Student: The target is Cas2, a CRISPR-associated endonuclease from Enterococcus cecorum, possibly just one domain of it. Its sequence is: MMLLVCFDLPRDTKEKRKDARKFRQRLLDMGFTLKQYSLYERPIQRSDVKEKIIAELTEKLPKYGLITVYTLPDDVNDEQLQILGENAVKKSSRFAKFVIL

The binder is an antibody Fv, with heavy (HC) and light (LC) chains each numbered sequentially. It starts as: VH: EVQLVESGAEVKKPGSSVKVSCMASGGTLSNAAFSWVRQAPGQGLEWMGGIIPISGITNYAQKFQGRVTITADASTSTVYMELSSLRSEDTAVYYCARLGDGADYFTLDYPDAVWGQGTTVTVSS VL: QSALTQPASLSGSPGQSITISCSGSSSDGKYFYGVSWYQQHPGKAPKLIIYDDDDRPSGVSDRLSGSKSGTTASLTISGLQAEDEADYYCSSADSSDKTVFGGGTKLTVL

Computed backbone of the complex, before any changes:
Amino acid sequence: MMLLVCFDLPRDTKEKRKDARKFRQRLLDMGFTLKQYSLYERPIQRSDVKEKIIAELTEKLPKYGLITVYTLPDDVNDEQLQILGENAVKKSSRFAKFVIL
Amino acid sequence: EVQLVESGAEVKKPGSSVKVSCMASGGTLSNAAFSWVRQAPGQGLEWMGGIIPISGITNYAQKFQGRVTITADASTSTVYMELSSLRSEDTAVYYCARLGDGADYFTLDYPDAVWGQGTTVTVSS
Amino acid sequence: QSALTQPASLSGSPGQSITISCSGSSSDGKYFYGVSWYQQHPGKAPKLIIYDDDDRPSGVSDRLSGSKSGTTASLTISGLQAEDEADYYCSSADSSDKTVFGGGTKLTVL
Repeated sequence: MMLLVCFDLPRDTKEKRKDARKFRQRLLDMGFTLKQYSLYERPIQRSDVKEKIIAELTEKLPKYGLITVYTLPDDVNDEQLQILGENAVKKSSRFAKFVIL
Repeated sequence: EVQLVESGAEVKKPGSSVKVSCMASGGTLSNAAFSWVRQAPGQGLEWMGGIIPISGITNYAQKFQGRVTITADASTSTVYMELSSLRSEDTAVYYCARLGDGADYFTLDYPDAVWGQGTTVTVSS
Repeated sequence: QSALTQPASLSGSPGQSITISCSGSSSDGKYFYGVSWYQQHPGKAPKLIIYDDDDRPSGVSDRLSGSKSGTTASLTISGLQAEDEADYYCSSADSSDKTVFGGGTKLTVL
């Protein structure tokens, strides 16, 4: 399973910027990696690990913003496509590993 | 303790391209973001753009949009900046900077940021 | 124009205090987020001395302090020393997370 943490945290005051920075550092400390702007991911093998991670995240939330956690089965996550970026699908007969040929 | 080692000085003709490398020794490209900053002789600092290597996300200063390409190669722990259609005003020292882990924007305000030694690029006819 | 405006040069005597200003010129004033300050000695890479308006990295002297009010940030250096003679740049991000530097201030210690 893959955990995705997606967030929109405000930055207009110093307190909000500090809270956002602390939250991102907590994600890294908990084994998440940055996938895209404000989207972090972590593979997990069991659902009890998911519950522990969500509980730990919930202990020290920033005061403002939105934070959403998605859980993807591996087969769903393996179907992901990068449409634009470093691993994007080319318009040739060659396909990236993430594209159905 | 990450150190950044930039490629050696270059002399280029107008209209050509330059590709400067920035190798992260003793570390990885991991969750860091990288920026490129240049400084012409006797001039101020100028941000060119940056990359988040793990995702390949780039952001370029409008002044360089269309002339600059920033890429990364995780297998060699190296970030690249390529500047095309060189002019004499592109003569400058080019710095790379590794921003701290968890950077998901390209500001240079990370207290653990590390800077390369700078690469002198001279454009003369 | 989104340039950060700094005085081109300032001077002060050893032991005195000096303040370097940095004024944002954002078209609607919204996105003067977190101001950083850099010190650069000749032939050296820039060194971060203040981040997030007023925070100091580890190893930076408490003689250097930052503040921000509205779209104006300030770097204050108290107890001026010869080693403070350098170029100083403010920096911030715009709403598109693009970095902008001020034009720089040459500080002379007389």

Where does it sit on the target?

Tutor: It covers a helical stretch bearing K14, R17, R21, R24, Q25 and L28, a strand running from T33 to Q36, and loop residues including R11 and Y37. The HC lies over L28, L34 and Y37, while LC aspartates face K14, R17 and R21. All structures and binding effects here are computed predictions, not measurements.

Student: Each trial is compared with the parent, the best design so far. What does HC I54V, in CDR-H2, do?

Tutor: Predicted affinity increases. The isoleucine only grazes target T33 and L34, whereas the shorter valine packs against L34, perhaps because it lets the loop settle closer. Elsewhere, the HC G102 backbone gains a hydrogen bond to target R24, and HC Y105 meets target R11. The valine is carried forward.

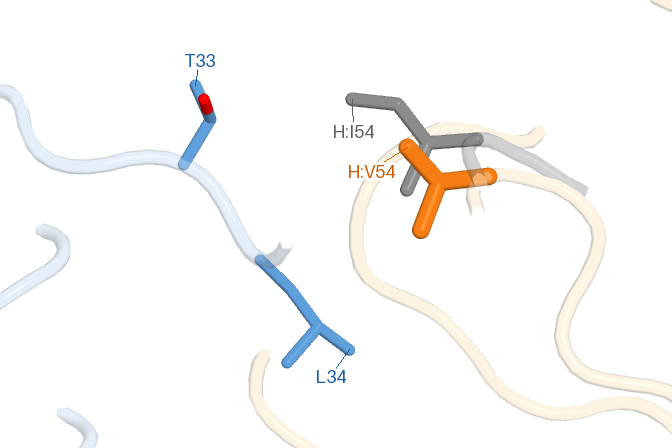
HC I54V near target T33 and L34, with the old side chain gray, the new one orange and target residues blue. Here and below, any dashes link polar atoms that lie close in one sampled model; some don't hold up in repeat predictions, and the text doesn't count them.

Student: What about HC N31T+G102W+F106I with LC G34N?

Tutor: Computed binding goes down, and no reliable pose emerges. In the parent, HC N31 rests on target L28 and bonds to the L34 backbone, HC G102 bonds to target R24, HC F106 packs against target Y37, and LC G34 skims target R17. Tryptophan may be too bulky for a glycine's place, but no substitution can be singled out.

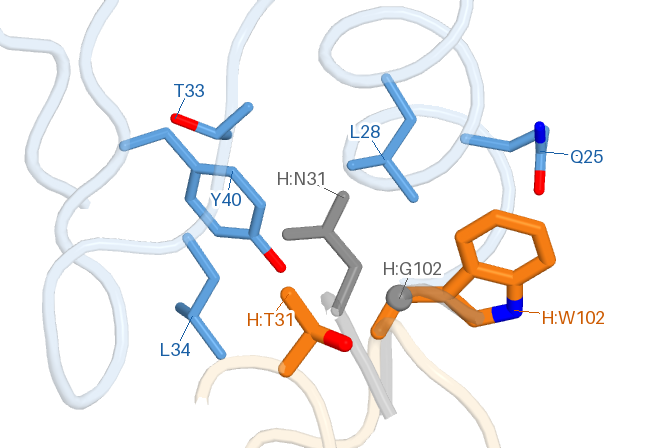
HC G102W and N31T, with target Q25, L28, T33, L34 and Y40.

Student: And LC G34N alone, in CDR-L1?

Tutor: It is disfavored by the calculation. Asparagine packs against target R17, which glycine hardly reaches, while HC Y105 loses a hydrogen bond to target S38. The added side chain may nudge the interface out of place, so more contact is not automatically a gain.

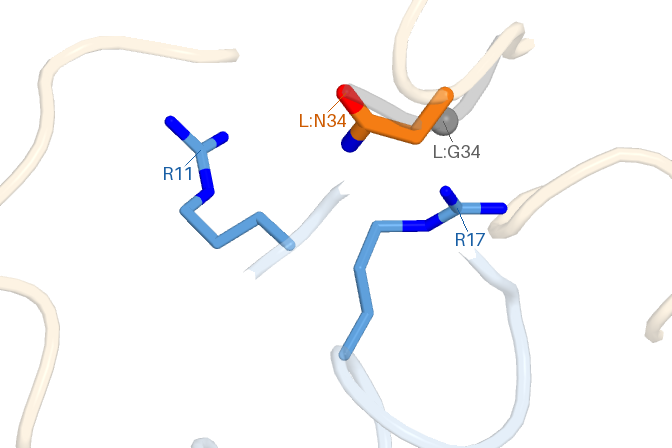
LC G34N, with target R11 and R17.

Student: How does HC G102E fare, in CDR-H3?

Tutor: Predicted affinity decreases. Glutamate keeps the backbone bond to target R24 and leans on R21, but forms no salt bridge. HC D104 slips off target L34, LC D54 stops packing on target K14, and the bond to target S38 goes. I infer that a long side chain fits poorly here, even with a complementary charge.

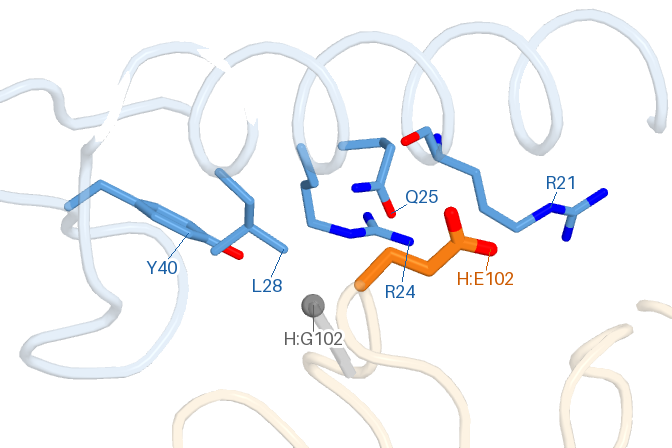
HC G102E, with target R21, R24, Q25, L28 and Y40.

Student: What happens with HC S55Q and LC F32M+Y33F+D55W?

Tutor: Computed binding falls sharply, leaving no trustworthy pose. In the parent, HC S55 brushes target K35, Q36 and Q82, LC F32 has no steady contact, LC Y33 packs on target R11, and LC D55 forms a salt bridge with target K14. Losing that charge pair or crowding the serine's place could each contribute.

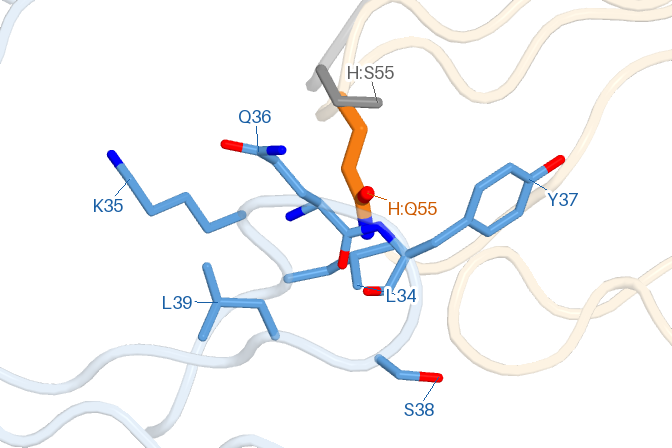
HC S55Q, with the variant laid onto the earlier design's pose, near target L34 through L39.

Student: What about LC Y51D, in the framework?

Tutor: The calculation disfavors it. Tyrosine scarcely meets target R21 and aspartate forms a salt bridge with it, but the bond to target S38 and LC D54's packing on target K14 are lost. Possibly the ring supports the neighboring loops, or another acid beside LC D52 through D55 is too much.

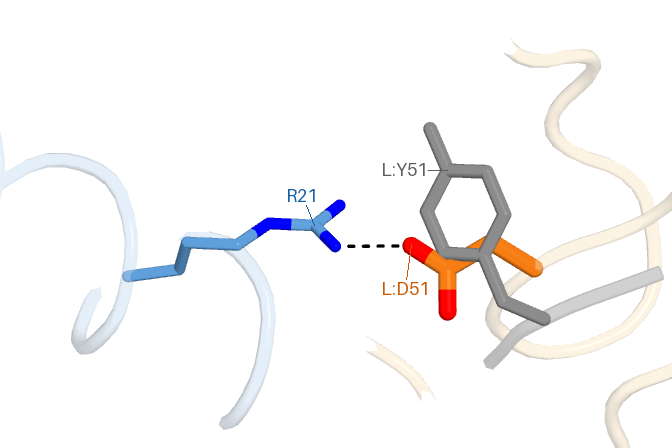
LC Y51D, with target R21.

Student: And HC S55R with LC D54P?

Tutor: Predicted affinity drops steeply, and the pose cannot be placed with confidence. Proline removes LC D54's packing and salt bridge with target K14, and constrains CDR-L2. Arginine puts a long, positive side chain where serine lightly touches target K35. Either could be responsible.

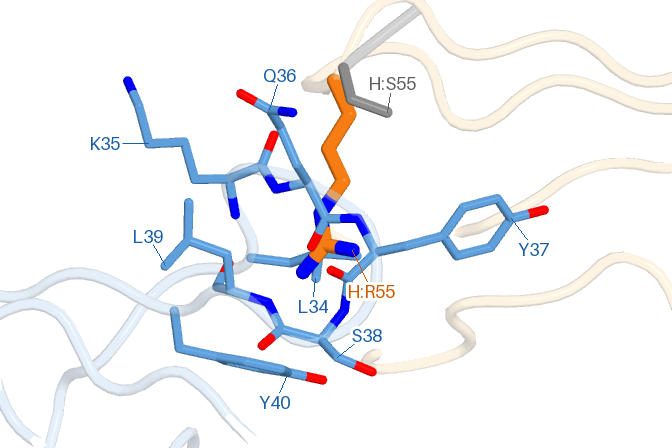
HC S55R, with the variant laid onto the earlier design's pose, near target L34 through Y40.

Student: What does LC Y33F do by itself?

Tutor: Computed binding is essentially unchanged, so the parent stays. Phenylalanine still packs on target R11 and adds D12, suggesting the hydroxyl is dispensable. The HC Y105 bond to target S38 disappears here too, so its loss alone is a weak explanation for the earlier declines.

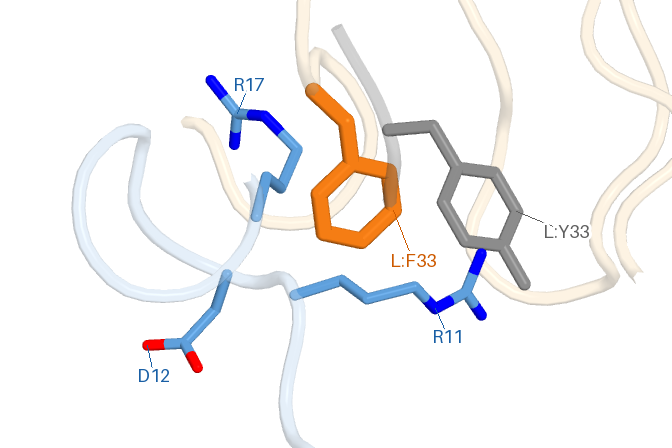
LC Y33F, with target R11, D12 and R17.

Student: How about HC G102A+Y110D with LC Y33F+D97N?

Tutor: This set is favored by the calculation and becomes the parent. HC A102 keeps the backbone bond to target R24 and adds packing on R24 and Q25, as if a methyl group suits the space. LC N97 hydrogen-bonds to target R11, where the aspartate had no steady contact in the parent. LC F33 lies against target R11 and R17, and HC position 110 trades a faint touch on target R24 for one on R21. HC I52 leaves target Y37, and HC D104 leaves L34. Since Y33F alone is neutral, the gain probably involves the others.

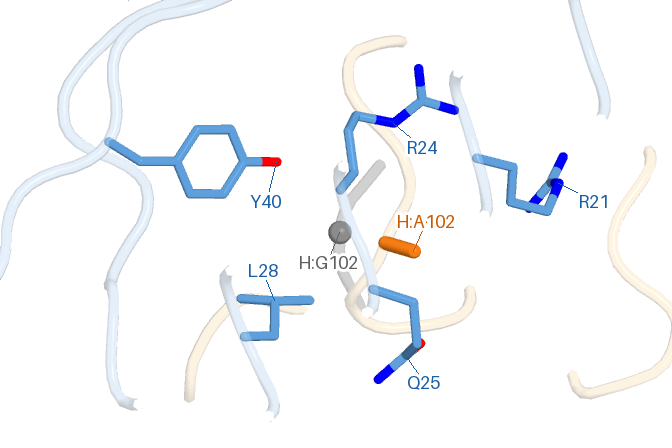
HC G102A, with target R21, R24, Q25, L28 and Y40.

Student: What comes of LC Y31G+F33Y?

Tutor: Predicted affinity holds about level, and neither is kept. LC position 31 has no steady target contact either way. The restored tyrosine packs on target R11 but not R17, and LC K68 no longer sits near the like-charged R17. Either ring seems acceptable at position 33.

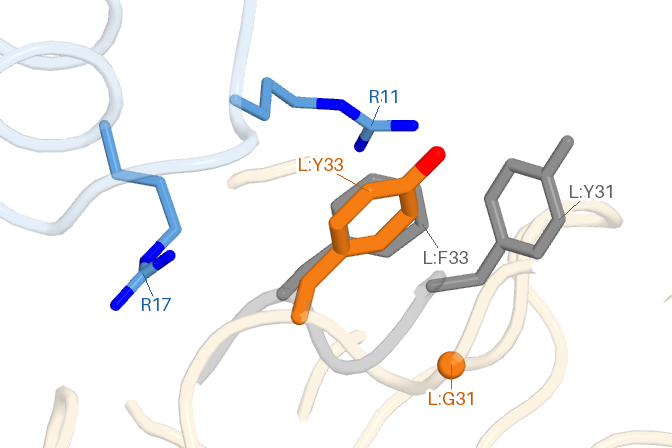
LC F33Y and Y31G, with target R11 and R17.

Student: And HC Y105A with LC F33H+D54N+N97H?

Tutor: Computed binding goes down. LC H33 packs and hydrogen-bonds with target R11 but leaves R17, while LC H97 swaps the bond to R11 for packing on target Y37. LC N54 reduces the salt bridge with target K14 to a hydrogen bond. HC position 105 makes only slight contact before and after, and HC N31 loses its bond to the target L34 backbone. The lost charge pair is one plausible cause among several.

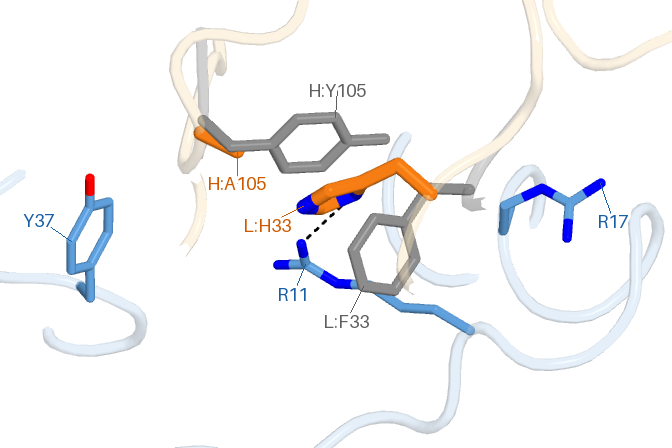
LC F33H and HC Y105A, with target R11, R17 and Y37.

Student: What about HC D101L, in CDR-H3?

Tutor: Predicted affinity rises. Aspartate hardly touches target L28, whereas leucine packs against both L28 and L34, so a nonpolar side chain probably suits this patch better than a charge. HC V54 gains packing on target T33 and HC D104 a salt bridge with target R21, although HC N31 loses its bond to the L34 backbone. The leucine joins the parent.

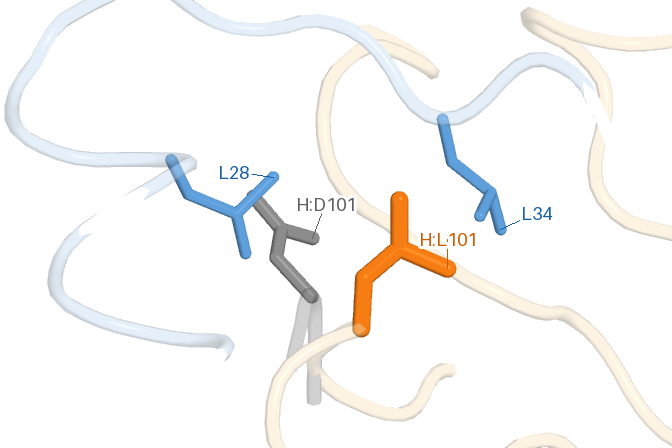
HC D101L, with target L28 and L34.

Student: How does HC G56D+G100N turn out?

Tutor: The calculation favors the pair, and both are carried forward. HC N100 hydrogen-bonds to target Q25, where glycine had no steady contact. HC D56 sits near the like-charged target E86, which glycine only grazed, so the asparagine looks the likelier contributor, though neither is tested alone. Salt bridges also rearrange: HC D110 gains target R21, HC D109 loses it, and HC D104 loses R21 and R24.

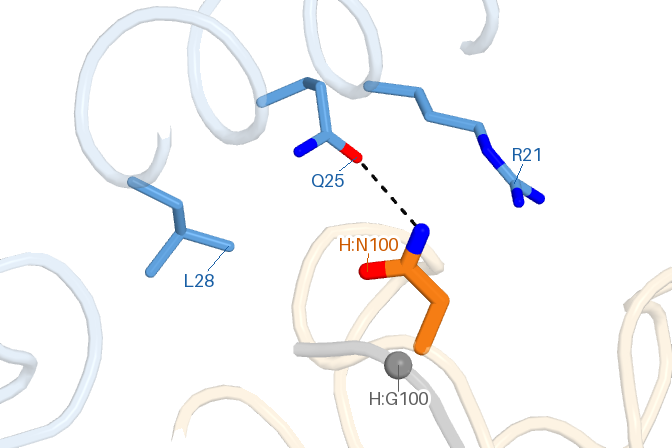
HC G100N, with target R21, Q25 and L28.

Student: What about HC S55M+A102P+F106Y with LC N97V?

Tutor: Computed binding drops a long way, with no dependable pose. In the parent, HC S55 now bonds to the target L34 backbone and LC N97 to target R11, which neither replacement side chain can do. Proline could distort the backbone through which HC A102 holds target R24, and tyrosine adds a hydroxyl where HC F106 meets target Y37. Their separate effects are unknown.

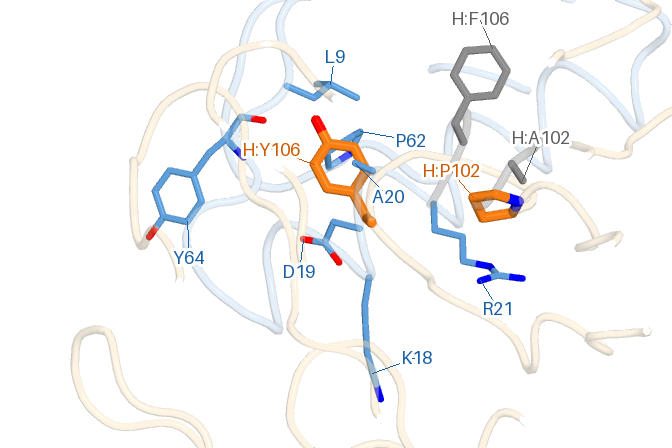
HC F106Y and A102P, with the variant laid onto the earlier design's pose, showing target L9, K18 through R21, P62 and Y64.

Student: And HC N31R+L101N+D104E with LC G34A?

Tutor: It is strongly disfavored by the calculation. HC R31 stays on target L28 and adds a salt bridge with D29, and LC A34 packs on target R17. However, HC N101 gives up target L28 and L34, barely reaching Q25, and HC E104 loses the aspartate's current packing and salt bridge with target R11, only skimming R24. HC N100, A102 and D110 also lose contacts. Removing the leucine probably matters, given its earlier benefit.

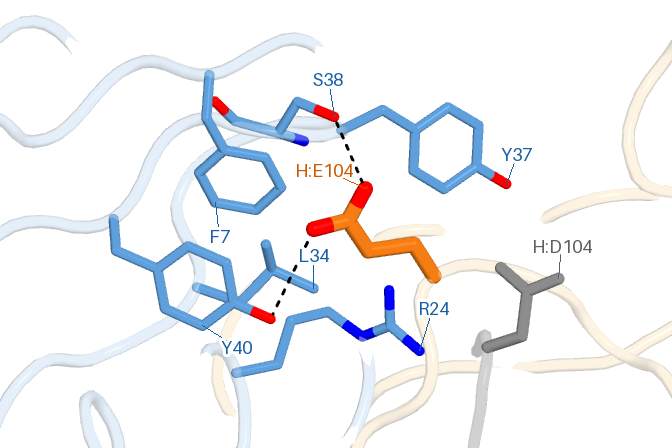
HC D104E, with the old binder laid onto the new pose, near target F7, R24, L34, Y37, S38 and Y40.

Student: What does LC S95R do, in CDR-L3?

Tutor: Predicted affinity barely moves, and the parent stays. Serine and arginine both only brush target R11, so this position seems peripheral.

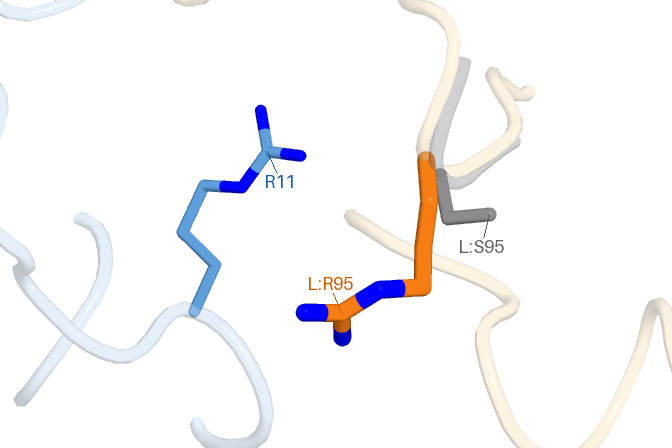
LC S95R, with target R11.

Student: Which design is best overall?

Tutor: The one carrying HC I54V+G56D+G100N+D101L+G102A+Y110D and LC Y33F+D97N. Its predicted binding is far better than the start's, though the modelled interface is only moderately confident. Its sequence is: VH: EVQLVESGAEVKKPGSSVKVSCMASGGTLSNAAFSWVRQAPGQGLEWMGGIIPVSDITNYAQKFQGRVTITADASTSTVYMELSSLRSEDTAVYYCARLNLAADYFTLDDPDAVWGQGTTVTVSS VL: QSALTQPASLSGSPGQSITISCSGSSSDGKYFFGVSWYQQHPGKAPKLIIYDDDDRPSGVSDRLSGSKSGTTASLTISGLQAEDEADYYCSSADSSNKTVFGGGTKLTVL

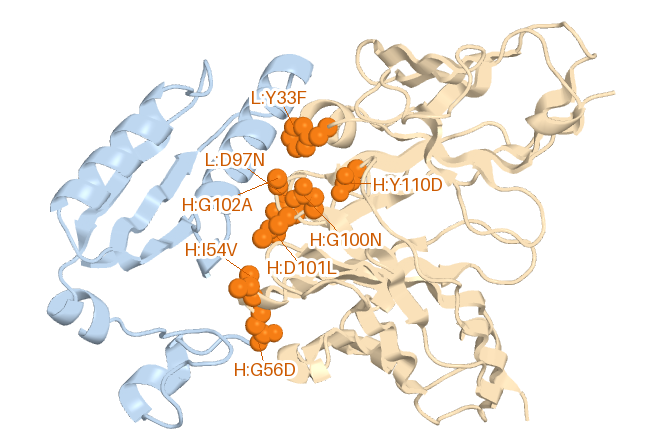
The whole final complex, with the target pale blue, the binder pale orange and side chains that differ from the start as orange spheres.

Student: So what does this target want from a binder?

Tutor: The predictions favor nonpolar packing on target L28, T33 and L34, with HC L101 and V54 the best-supported choices. HC I57 and F106 cover target Y37. Beside target R24 and Q25, the favored designs carry a small residue at HC 102 and a hydrogen-bonding asparagine at HC 100, though both arrive with other substitutions.

On the basic side, they keep LC D52 through D55 against target K14 and R17, and HC D110 against R21. Target R11 takes an aromatic ring at LC 33, along with LC N97 and HC D104.

The predictions argue against long side chains at HC 102, asparagine at LC 34 and aspartate at LC 51, despite the new contacts these can make. Less certainly, since the evidence comes from combined substitutions, they also discourage enlarging HC S55 or removing the acids that face target K14.